# A Nanobody Against a Legionella CheW-like Domain, Step by Step

Target, a CheW-like domain-containing protein from Legionella: MQFEKNIEYSQLRLSKIVEEKQAFIRFVMCGSYYALDFQHVNEVVEIPVITPYPETIPGHLGVVNLSGQILPVLDFTGEYIKINRISSLQNSGLLLVVNFTKDNPFGLIIKHPRRVEAAKKLLTSSTINIDGLPVRILRQCDFDSKENES

Starting nanobody, each chain numbered sequentially as shown: DVQLVESGGGSVQAGGSLRLSCAASGKTSSIFAMGWFRQAPGKEREGVAAGLRGLGFTYYADSVKGRFTVSLDNAENTVYLQMNSLKPEDTALYYCAAAEELGYNFLPPEDFAYWGQGTQVTVSS

Predicted complex (target, then binder):
């Protein structure tokens, strides 16, 4: 019977959970700081040509082709769609490719990406302080159906 | 408090290959990106290639795409640059660099806070 090993494994697992920090990618969109869990980051790349939709779709800038994969580029802040020159966005930052589910990746236009860690106890709020800066933590629910909150 | 040490430079004939290595030590947990830059005499320093720690993706300048390959080891504290099909115009002092944060471009030298001393690559025709 592996009684002693089971106790050791449970204690190791609990200790790891209590002391574990979560890694985030922290970035800037339109002058504000955001972060999302690093496990949902596929890549950070130069912004490809963004192809606009034939008709404006709320919260979307268009699509990009990443090595044969077509994915939408979202306008989370609602500020990029107000720009009448979407083609100029290619020089305005980097493309963060996010994958909350493997089947539906999407892109965000970001600046100043870096890795940060935050203690698990601080994640009860949608906004936390990281290195003296207010940072909004983005989760999958923030990208569901857009409402009149902007 | 991050130190970068390059190795692997040297002389080679056109069409040849070289492999550069860069080992990072010190406070390496803060590194977000590592990369290679080069500077030929009389020219500005230019970005060659970079990789992002933890994401496993690499980035290349157009002038080296298809010929150079960046890789990171499992601990992501050593970056390698495999240079194939070398041309005389690849002759330069090659620097390893590391960044804690990128700006809004992938390879601008001003984003990289830590630099090695450089290793010379000379390609003769």
């Amino acid at each position: 019977m592996q009684f002693e090993k089971n106790i050791e494994y449970s204690q190791l697992r609990l200790s790891k959970i209590v002391e574990e920090k979560q890694a985030f990618i922290r970035f800037v969109m339109c002058g504000s700081y955001y972060a999302l869990d690093f496990q949902h980051v596929n890549e950070v790349v130069e912004i490809p040509v963004i192809t606009p939709y034939p008709e404006t779709i709320p919260g979307h800038l268009g699509v990009v082709n990443l090595s044969g994969q077509i994915l939408p580029v979202l306008d989370f802040t609602g500020e990029y769609i107000k720009i009448n020159r979407i083609s100029s966005l290619q020089n305005s930052g980097l493309l963060l490719v996010v994958n909350f589910t493997k089947d539906n990746p999407f892109g965000l236009i970001i600046k100043h990406p870096r890795r940060v860690e935050a203690a698990k106890k601080l994640l009860t709020s949608s906004t936390i302080n990281i290195d003296g800066l207010p940072v909004r933590i983005l989760r999958q629910c923030d990208f569901d159906s857009k409402e009149n909150e902007s | 408090d991050v130190q970068l040490v390059e190795s692997g430079g040297g002389s080679v004939q056109a069409g040849g290959s070289l492999r550069l290595s860069c080992a990072a030590s010190g406070k390496t947990s803060s590194i977000f990106a590592m990369g290679w830059f080069r500077q030929a005499p009389g020219k500005e320093r230019e970005g060659v290639a970079a990789g992002l720690r933890g994401l496993g993706f690499t980035y290349y300048a157009d002038s080296v795409k298809g010929r150079f390959t960046v890789s990171l080891d499992n601990a992501e504290n050593t970056v390698y640059l495999q240079m194939n099909s070398l041309k005389p115009e690849d002759t330069a002092l090659y620097y390893c660099a590391a960044a804690e944060e990128l700006g809004y471009n992938f390879l601008p030298p001003e984003d990289f806070a830590y630099w090695g001393q450089g290793t010379q690559v000379t390609v003769s025709s």

Every structure and every binding outcome below is computed by a structure prediction model; nothing here has been measured at the bench.

## The far end of CDR3

Problem: Is the Asn105Ser variant worse at binding than the working design, which for now is the starting nanobody?

Solution: No, it is predicted to be better, so Ser105 is carried forward. Asn105, in the binder's CDR3, only grazes the target's Leu94. Ser105 is just as light a neighbor, grazing Glu46 and Leu94. Such faint contacts don't really account for the gain. Perhaps a smaller polar side chain is simply easier to fit here.

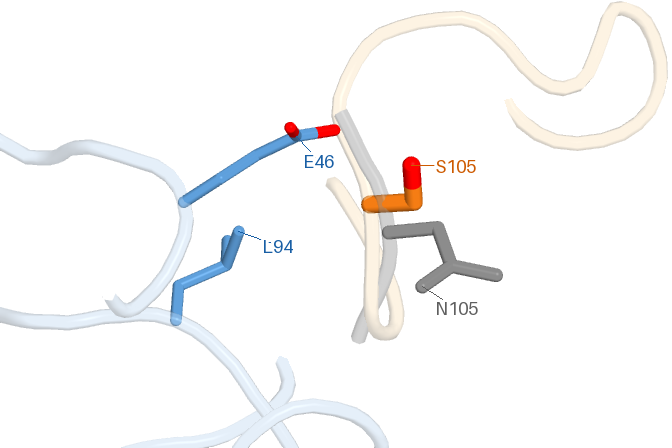
Close-up of Asn105Ser with the target's Glu46 and Leu94; the old side chain is gray, the new one orange and the target blue. Each close-up shows one of several predicted models, with close polar atoms joined by dashes; the text counts only contacts that most of the models share.

## The CDR2 contact with Val44

Problem: Would ordering Leu52Phe give us a better binder than we have now?

Solution: No, the prediction is a far worse binder, and Leu52 stays. In the working design, Leu52 of CDR2 rests against Val44, on one of the target's strands: one greasy side chain against another. Phe52 is just as greasy, yet it hardly meets Val44 at all. The likely trouble is size, since the bulkier ring may not fit where leucine does.

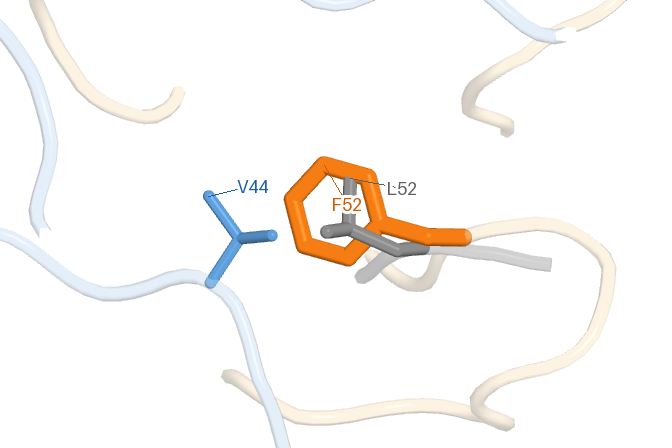
Close-up of Leu52Phe beside the target's Val44.

## The CDR3 acid and its neighbor

Problem: We would like to know, if possible, whether the Glu101Gln variant should be considered a downgrade from the working design.

Solution: Yes, a large predicted downgrade, so Glu101 is kept. What does Glu101 do in CDR3? It forms salt bridges with the target's Arg26 and Arg114, hydrogen-bonds to His112, and lies against His112 and Arg114. With Gln101, the model finds no placement it can trust, so there are no new contacts to read. Glutamine is close to glutamate in size but has no charge, and the loss of both salt bridges probably matters most.

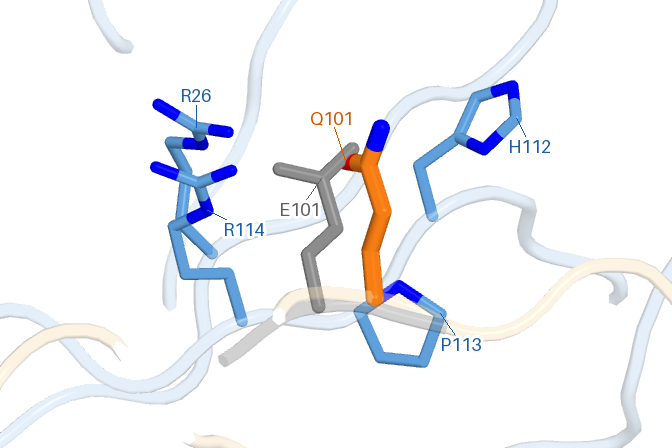
Close-up of Glu101Gln with the target's Arg26, His112, Pro113 and Arg114.

Problem: Next door, is the Leu102Trp variant worse at binding than the working design?

Solution: Yes, it is predicted to be far worse, and Leu102 remains. Leu102 nestles against the target's Pro113, and the two residues also pair backbone to backbone. For Trp102, no reliable placement emerges, so we can't say which contacts survive. A reasonable inference is that tryptophan is too large for a space that leucine fills.

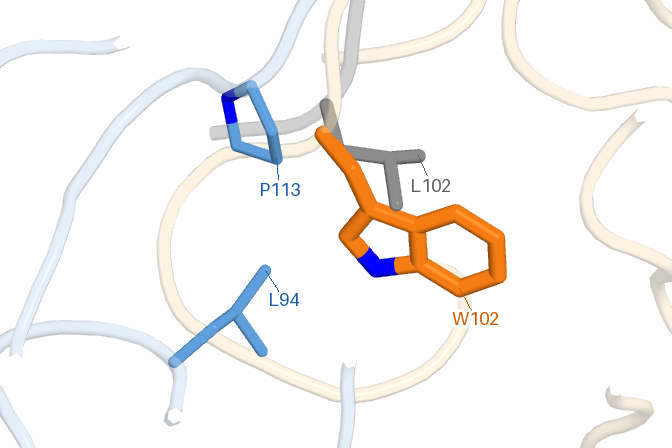
Close-up of Leu102Trp with the target's Leu94 and Pro113.

Problem: Back to the acid. Would ordering Glu101Trp give us a better binder than we have now?

Solution: No, a far worse binder is expected, and Glu101 stays once more. The same contacts are at stake: salt bridges to Arg26 and Arg114, and the hydrogen bond to His112. Again the model offers no dependable placement. Tryptophan is large and aromatic where glutamine was modest and polar, but neither carries a negative charge, which is probably what the two arginines call for.

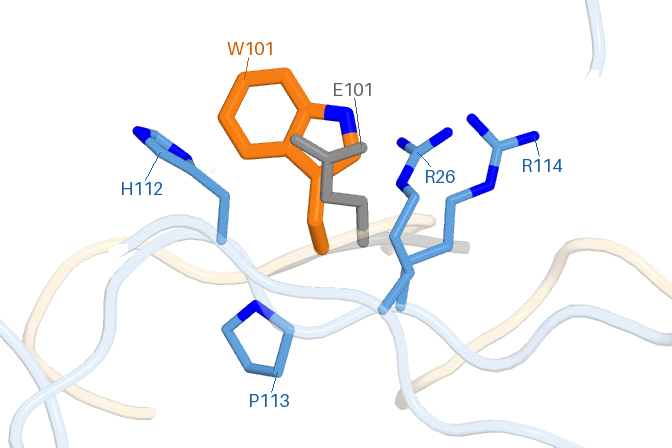
Close-up of Glu101Trp with the target's Arg26, His112, Pro113 and Arg114.

## The CDR3 aromatic and the residue before it

Problem: We would like to know whether the Phe106Arg variant should be considered a downgrade from the working design.

Solution: Yes, a predicted downgrade, so Phe106 is retained. Phe106 covers a mostly greasy patch of the target: Val44, Val45, Glu46 and Leu94. Arg106 gains a salt bridge with Glu46 and still lies against it, but it gives up the two valines and the leucine. Elsewhere, Phe57 reaches Glu43 and Tyr59 finds new contacts at Val44 and Val45, while Glu100 loses its salt bridge with Arg114. One new charge pair probably doesn't repay the lost greasy contact.

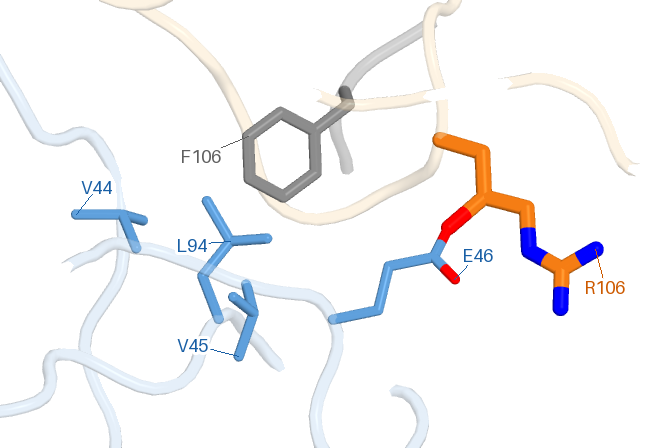
Close-up of Phe106Arg with the target's Val44, Val45, Glu46 and Leu94.

Problem: Is the Ser105Tyr variant worse at binding than the working design?

Solution: Yes, worse by prediction, and Ser105 holds its place. Here is a puzzle for the room. Ser105 only grazes Glu46 and Leu94, whereas the side chain of Tyr105 hydrogen-bonds to the backbone of the target's Asn91. A bond is gained, yet the design is expected to lose ground. The contacts don't explain that; the bulk of tyrosine may cost more than its bond returns.

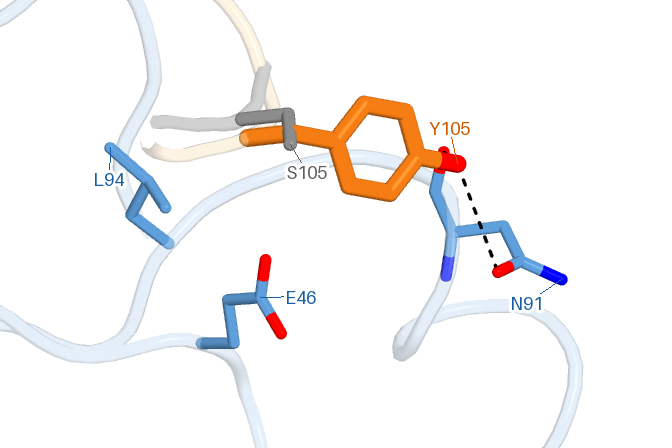
Close-up of Ser105Tyr with the target's Glu46, Asn91 and Leu94.

## CDR1

Problem: Would ordering Phe32Leu give us a better binder than we have now?

Solution: No, the prediction is a roughly equivalent binder, so the working design keeps Phe32. In CDR1, Phe32 lies against the target's Ile25, Pro113, Arg114 and Arg115. Leu32 gives up Ile25 and Arg114, keeps Pro113 and Arg115, and adds Phe38. Nearby, the binder's Arg53 picks up a backbone hydrogen bond to Arg115 and rests against it. Losses and gains seem to balance, as they might when one greasy side chain replaces another.

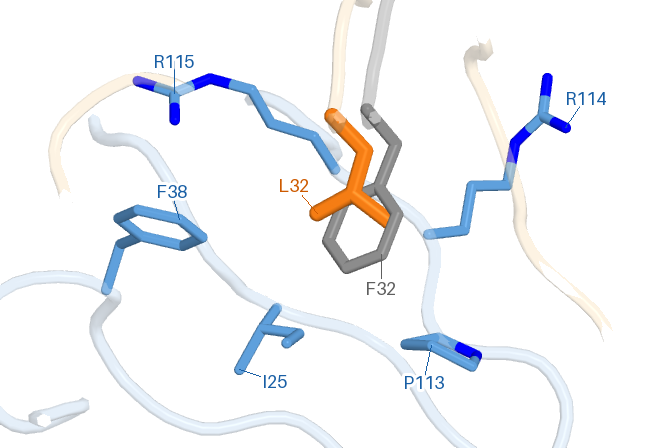
Close-up of Phe32Leu with the target's Ile25, Phe38, Pro113, Arg114 and Arg115.

Problem: We would like to know whether the Ile31Leu variant should be considered a downgrade from the working design.

Solution: No, it is predicted to be essentially a lateral move, and Ile31 stays. Neither Ile31 nor Leu31 holds any steady contact with the target. The two side chains are also equal in size and equally greasy, so little change is what we might expect.

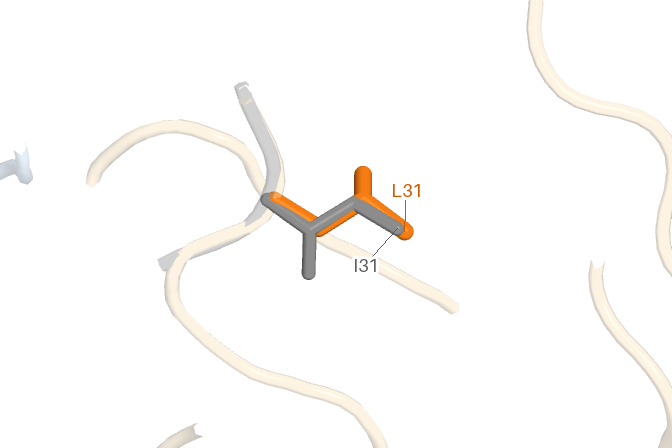
Close-up of Ile31Leu, where no target residue is close enough to be drawn.

## The CDR2 tyrosine facing Glu46

Problem: Is the Tyr59Glu variant worse at binding than the working design?

Solution: Yes, it is predicted to be worse, so Tyr59 remains. Tyr59, in CDR2, lies against the target's Glu46. Glu59 brings a second negative charge close to that same residue. Like charges repel, and that is the probable reason for the loss.

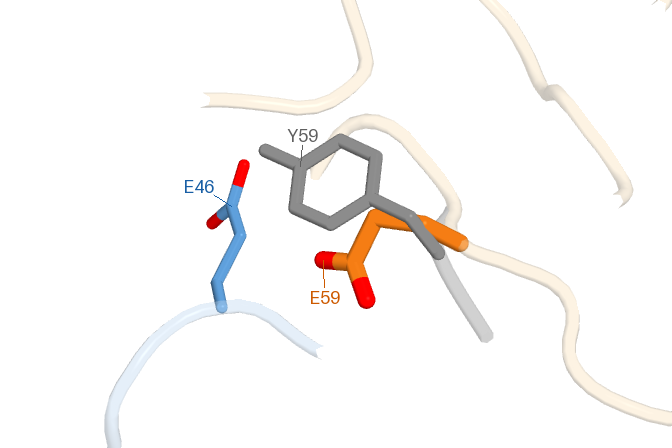
Close-up of Tyr59Glu beside the target's Glu46.

## CDR3 between Lys111 and the valines

Problem: Would ordering Tyr104Ile give us a better binder than we have now?

Solution: Yes, a better binder is predicted, and Ile104 joins Ser105 in the working design. Tyr104 lies against the target's Ser92 and Lys111. Ile104 keeps Lys111 and trades Ser92 for its neighbor Gly93. That is a small change in contacts, too small to explain the gain by itself. A compact, greasy side chain may simply suit this spot better than a large ring with a polar tip.

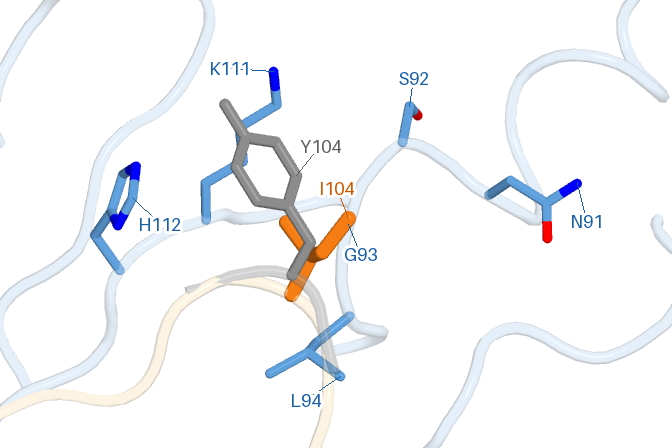
Close-up of Tyr104Ile with the target's Asn91, Ser92, Gly93, Leu94, Lys111 and His112.

Problem: We would like to know whether the Phe106Trp variant should be considered a downgrade from the working design.

Solution: Yes, a downgrade by prediction, and Phe106 is kept again. Phe106 spreads over Val44, Val45, Glu46 and Leu94. The side chain of Trp106 instead makes a hydrogen bond to the backbone of Val44, and the packing on all four residues is gone. Tryptophan is aromatic too, so the difference probably lies in its larger size.

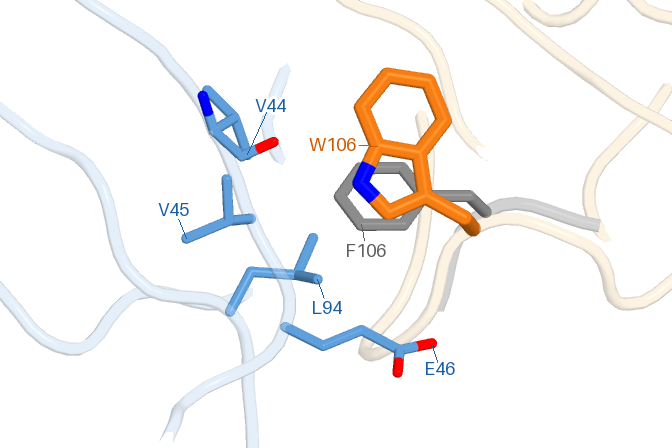
Close-up of Phe106Trp with the target's Val44, Val45, Glu46 and Leu94.

## CDR2, from Phe38 to Glu46

Problem: Is the Gly54Leu variant worse at binding than the working design?

Solution: No, it is expected to be better, and Leu54 is carried forward with Ile104 and Ser105. Gly54 has no side chain to offer and just brushes the target's Phe38. Leu54 lies against both Phe38 and Arg115. The likely benefit is plain: a greasy side chain now covers surface that glycine left open.

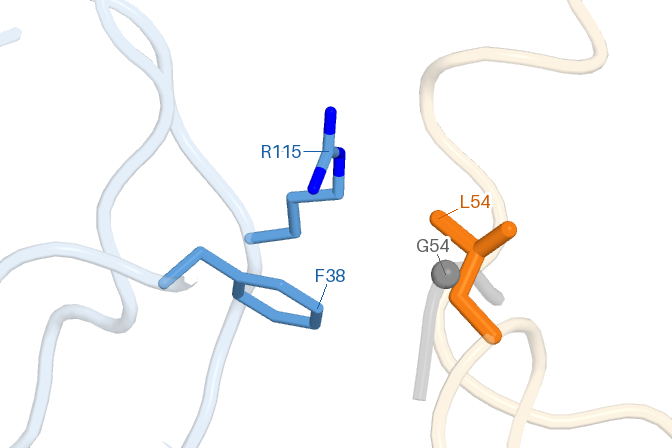
Close-up of Gly54Leu with the target's Phe38 and Arg115.

Problem: Would ordering Tyr59His give us a better binder than we have now?

Solution: No, a worse binder is predicted, so Tyr59 stays. Both side chains hydrogen-bond to Glu46 and lie against it. What differs is nearby, where the binder's Phe57 loses its contact with Val45. The contacts at position 59 itself don't explain the result, though histidine's smaller size may leave this area less well filled.

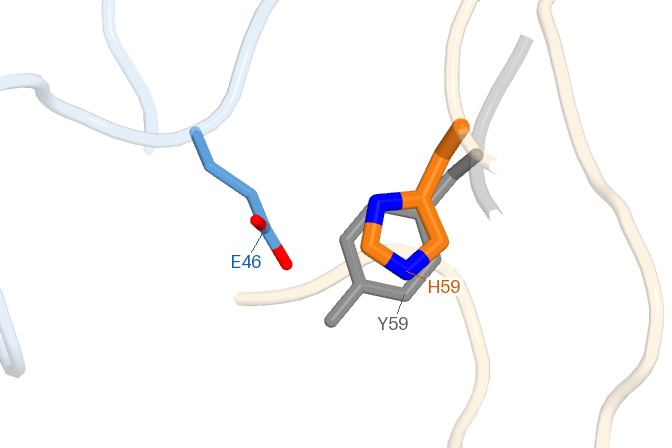
Close-up of Tyr59His beside the target's Glu46.

Problem: We would like to know whether the Leu52His variant should be considered a downgrade from the working design.

Solution: Yes, and a large one by prediction, so Leu52 is retained. Leu52 still rests on Val44. His52 yields no placement worth trusting, so its contacts remain unknown. A polar ring is probably a poor partner for a valine.

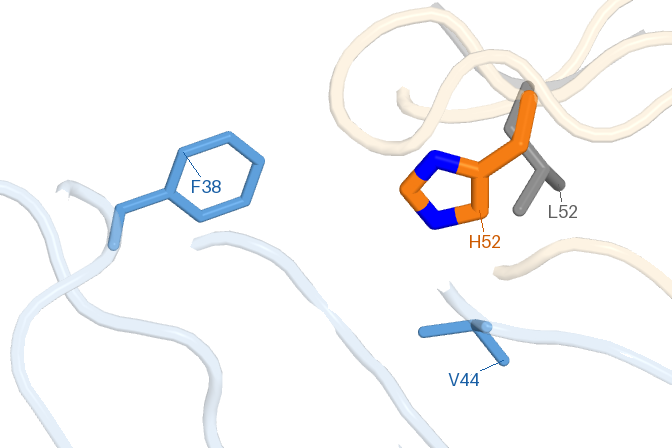
Close-up of Leu52His, the variant laid onto the earlier design's pose, with the target's Phe38 and Val44.

## Phe106 and Leu54 revisited

Problem: Is the Phe106Leu variant worse at binding than the working design?

Solution: Yes, far worse by prediction, and Phe106 remains. Leu106 keeps Val45, Glu46 and Leu94 but loses Val44. Further off, Tyr59 loses both its hydrogen bond and its packing on Glu46. There are gains as well: Phe32 reaches Arg115, Phe57 reaches Glu43, and Arg53 no longer crowds the like-charged Arg115. The smaller leucine probably fills the space less completely than phenylalanine.

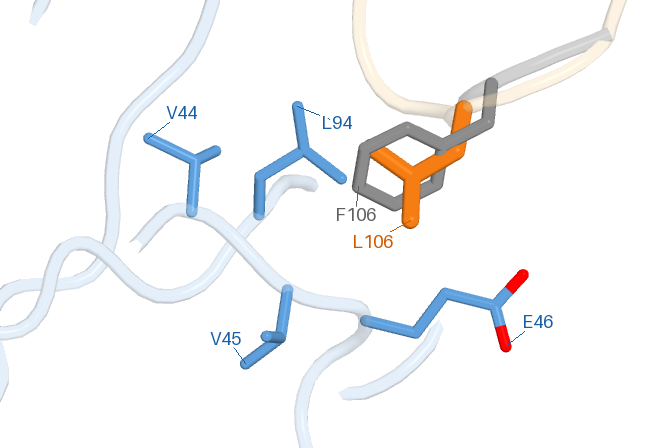
Close-up of Phe106Leu with the target's Val44, Val45, Glu46 and Leu94.

Problem: Would ordering Leu54His give us a better binder than we have now?

Solution: No, the prediction is a worse binder, and Leu54 stays. His54 touches the same two target residues, Phe38 and Arg115. Phe32 even gains contact with Arg115, and Arg53 is no longer close to that like charge. The contacts therefore don't explain the loss; perhaps the more polar histidine is less at ease against Phe38.

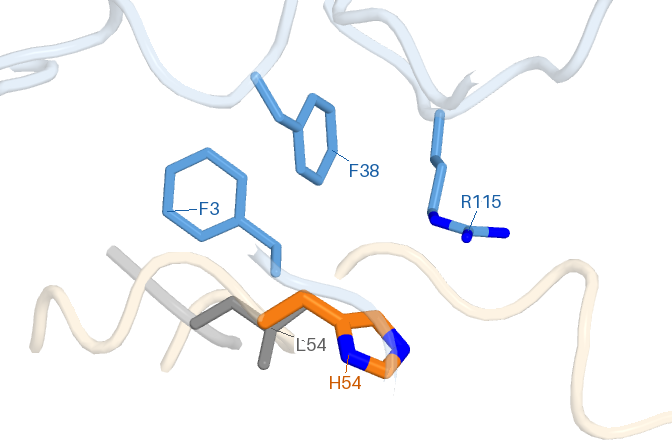
Close-up of Leu54His with the target's Phe3, Phe38 and Arg115.

## The overall best

The best design carries three swaps, Gly54Leu/Tyr104Ile/Asn105Ser, and is predicted to bind far better than the starting nanobody.

Final nanobody: DVQLVESGGGSVQAGGSLRLSCAASGKTSSIFAMGWFRQAPGKEREGVAAGLRLLGFTYYADSVKGRFTVSLDNAENTVYLQMNSLKPEDTALYYCAAAEELGISFLPPEDFAYWGQGTQVTVSS

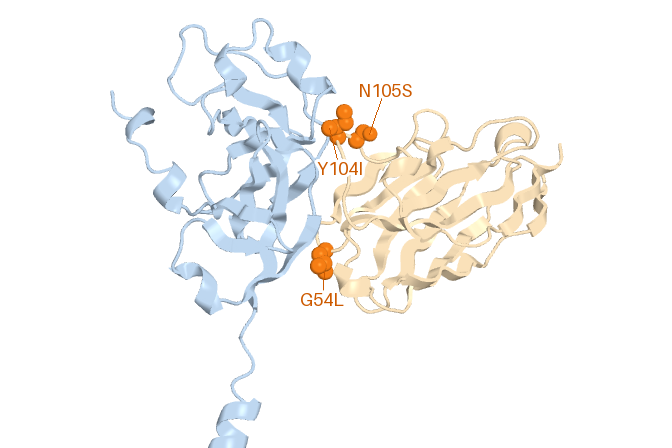
The whole final complex, with the target pale blue, the binder pale orange and the side chains that differ from the start shown as orange spheres.

## What this target wants from a binder

The predictions favor a negative charge at position 101, facing the target's Arg26 and Arg114; neither a neutral polar nor a large aromatic replacement holds up. They favor leucine at 52, against Val44, where both a bigger greasy ring and a polar one fail badly. Leucine is also preferred at 102, beside Pro113, though only tryptophan challenges it.

At 106, phenylalanine suits the patch around Val44, Val45 and Leu94 better than anything smaller, larger or charged. At 59, tyrosine is the best partner tried for Glu46, and a second acid there is best avoided. Position 54 rewards a greasy side chain over Phe38, while 104 prefers isoleucine to tyrosine and 105 prefers small serine, for reasons the contacts leave unclear.

CDR1 is more forgiving: phenylalanine and leucine look interchangeable at 32, and 31 makes no steady contact. Leu55, Phe57, Glu100 and Gly103 also touch the target in the final model, but no swap tests them, so their importance remains open.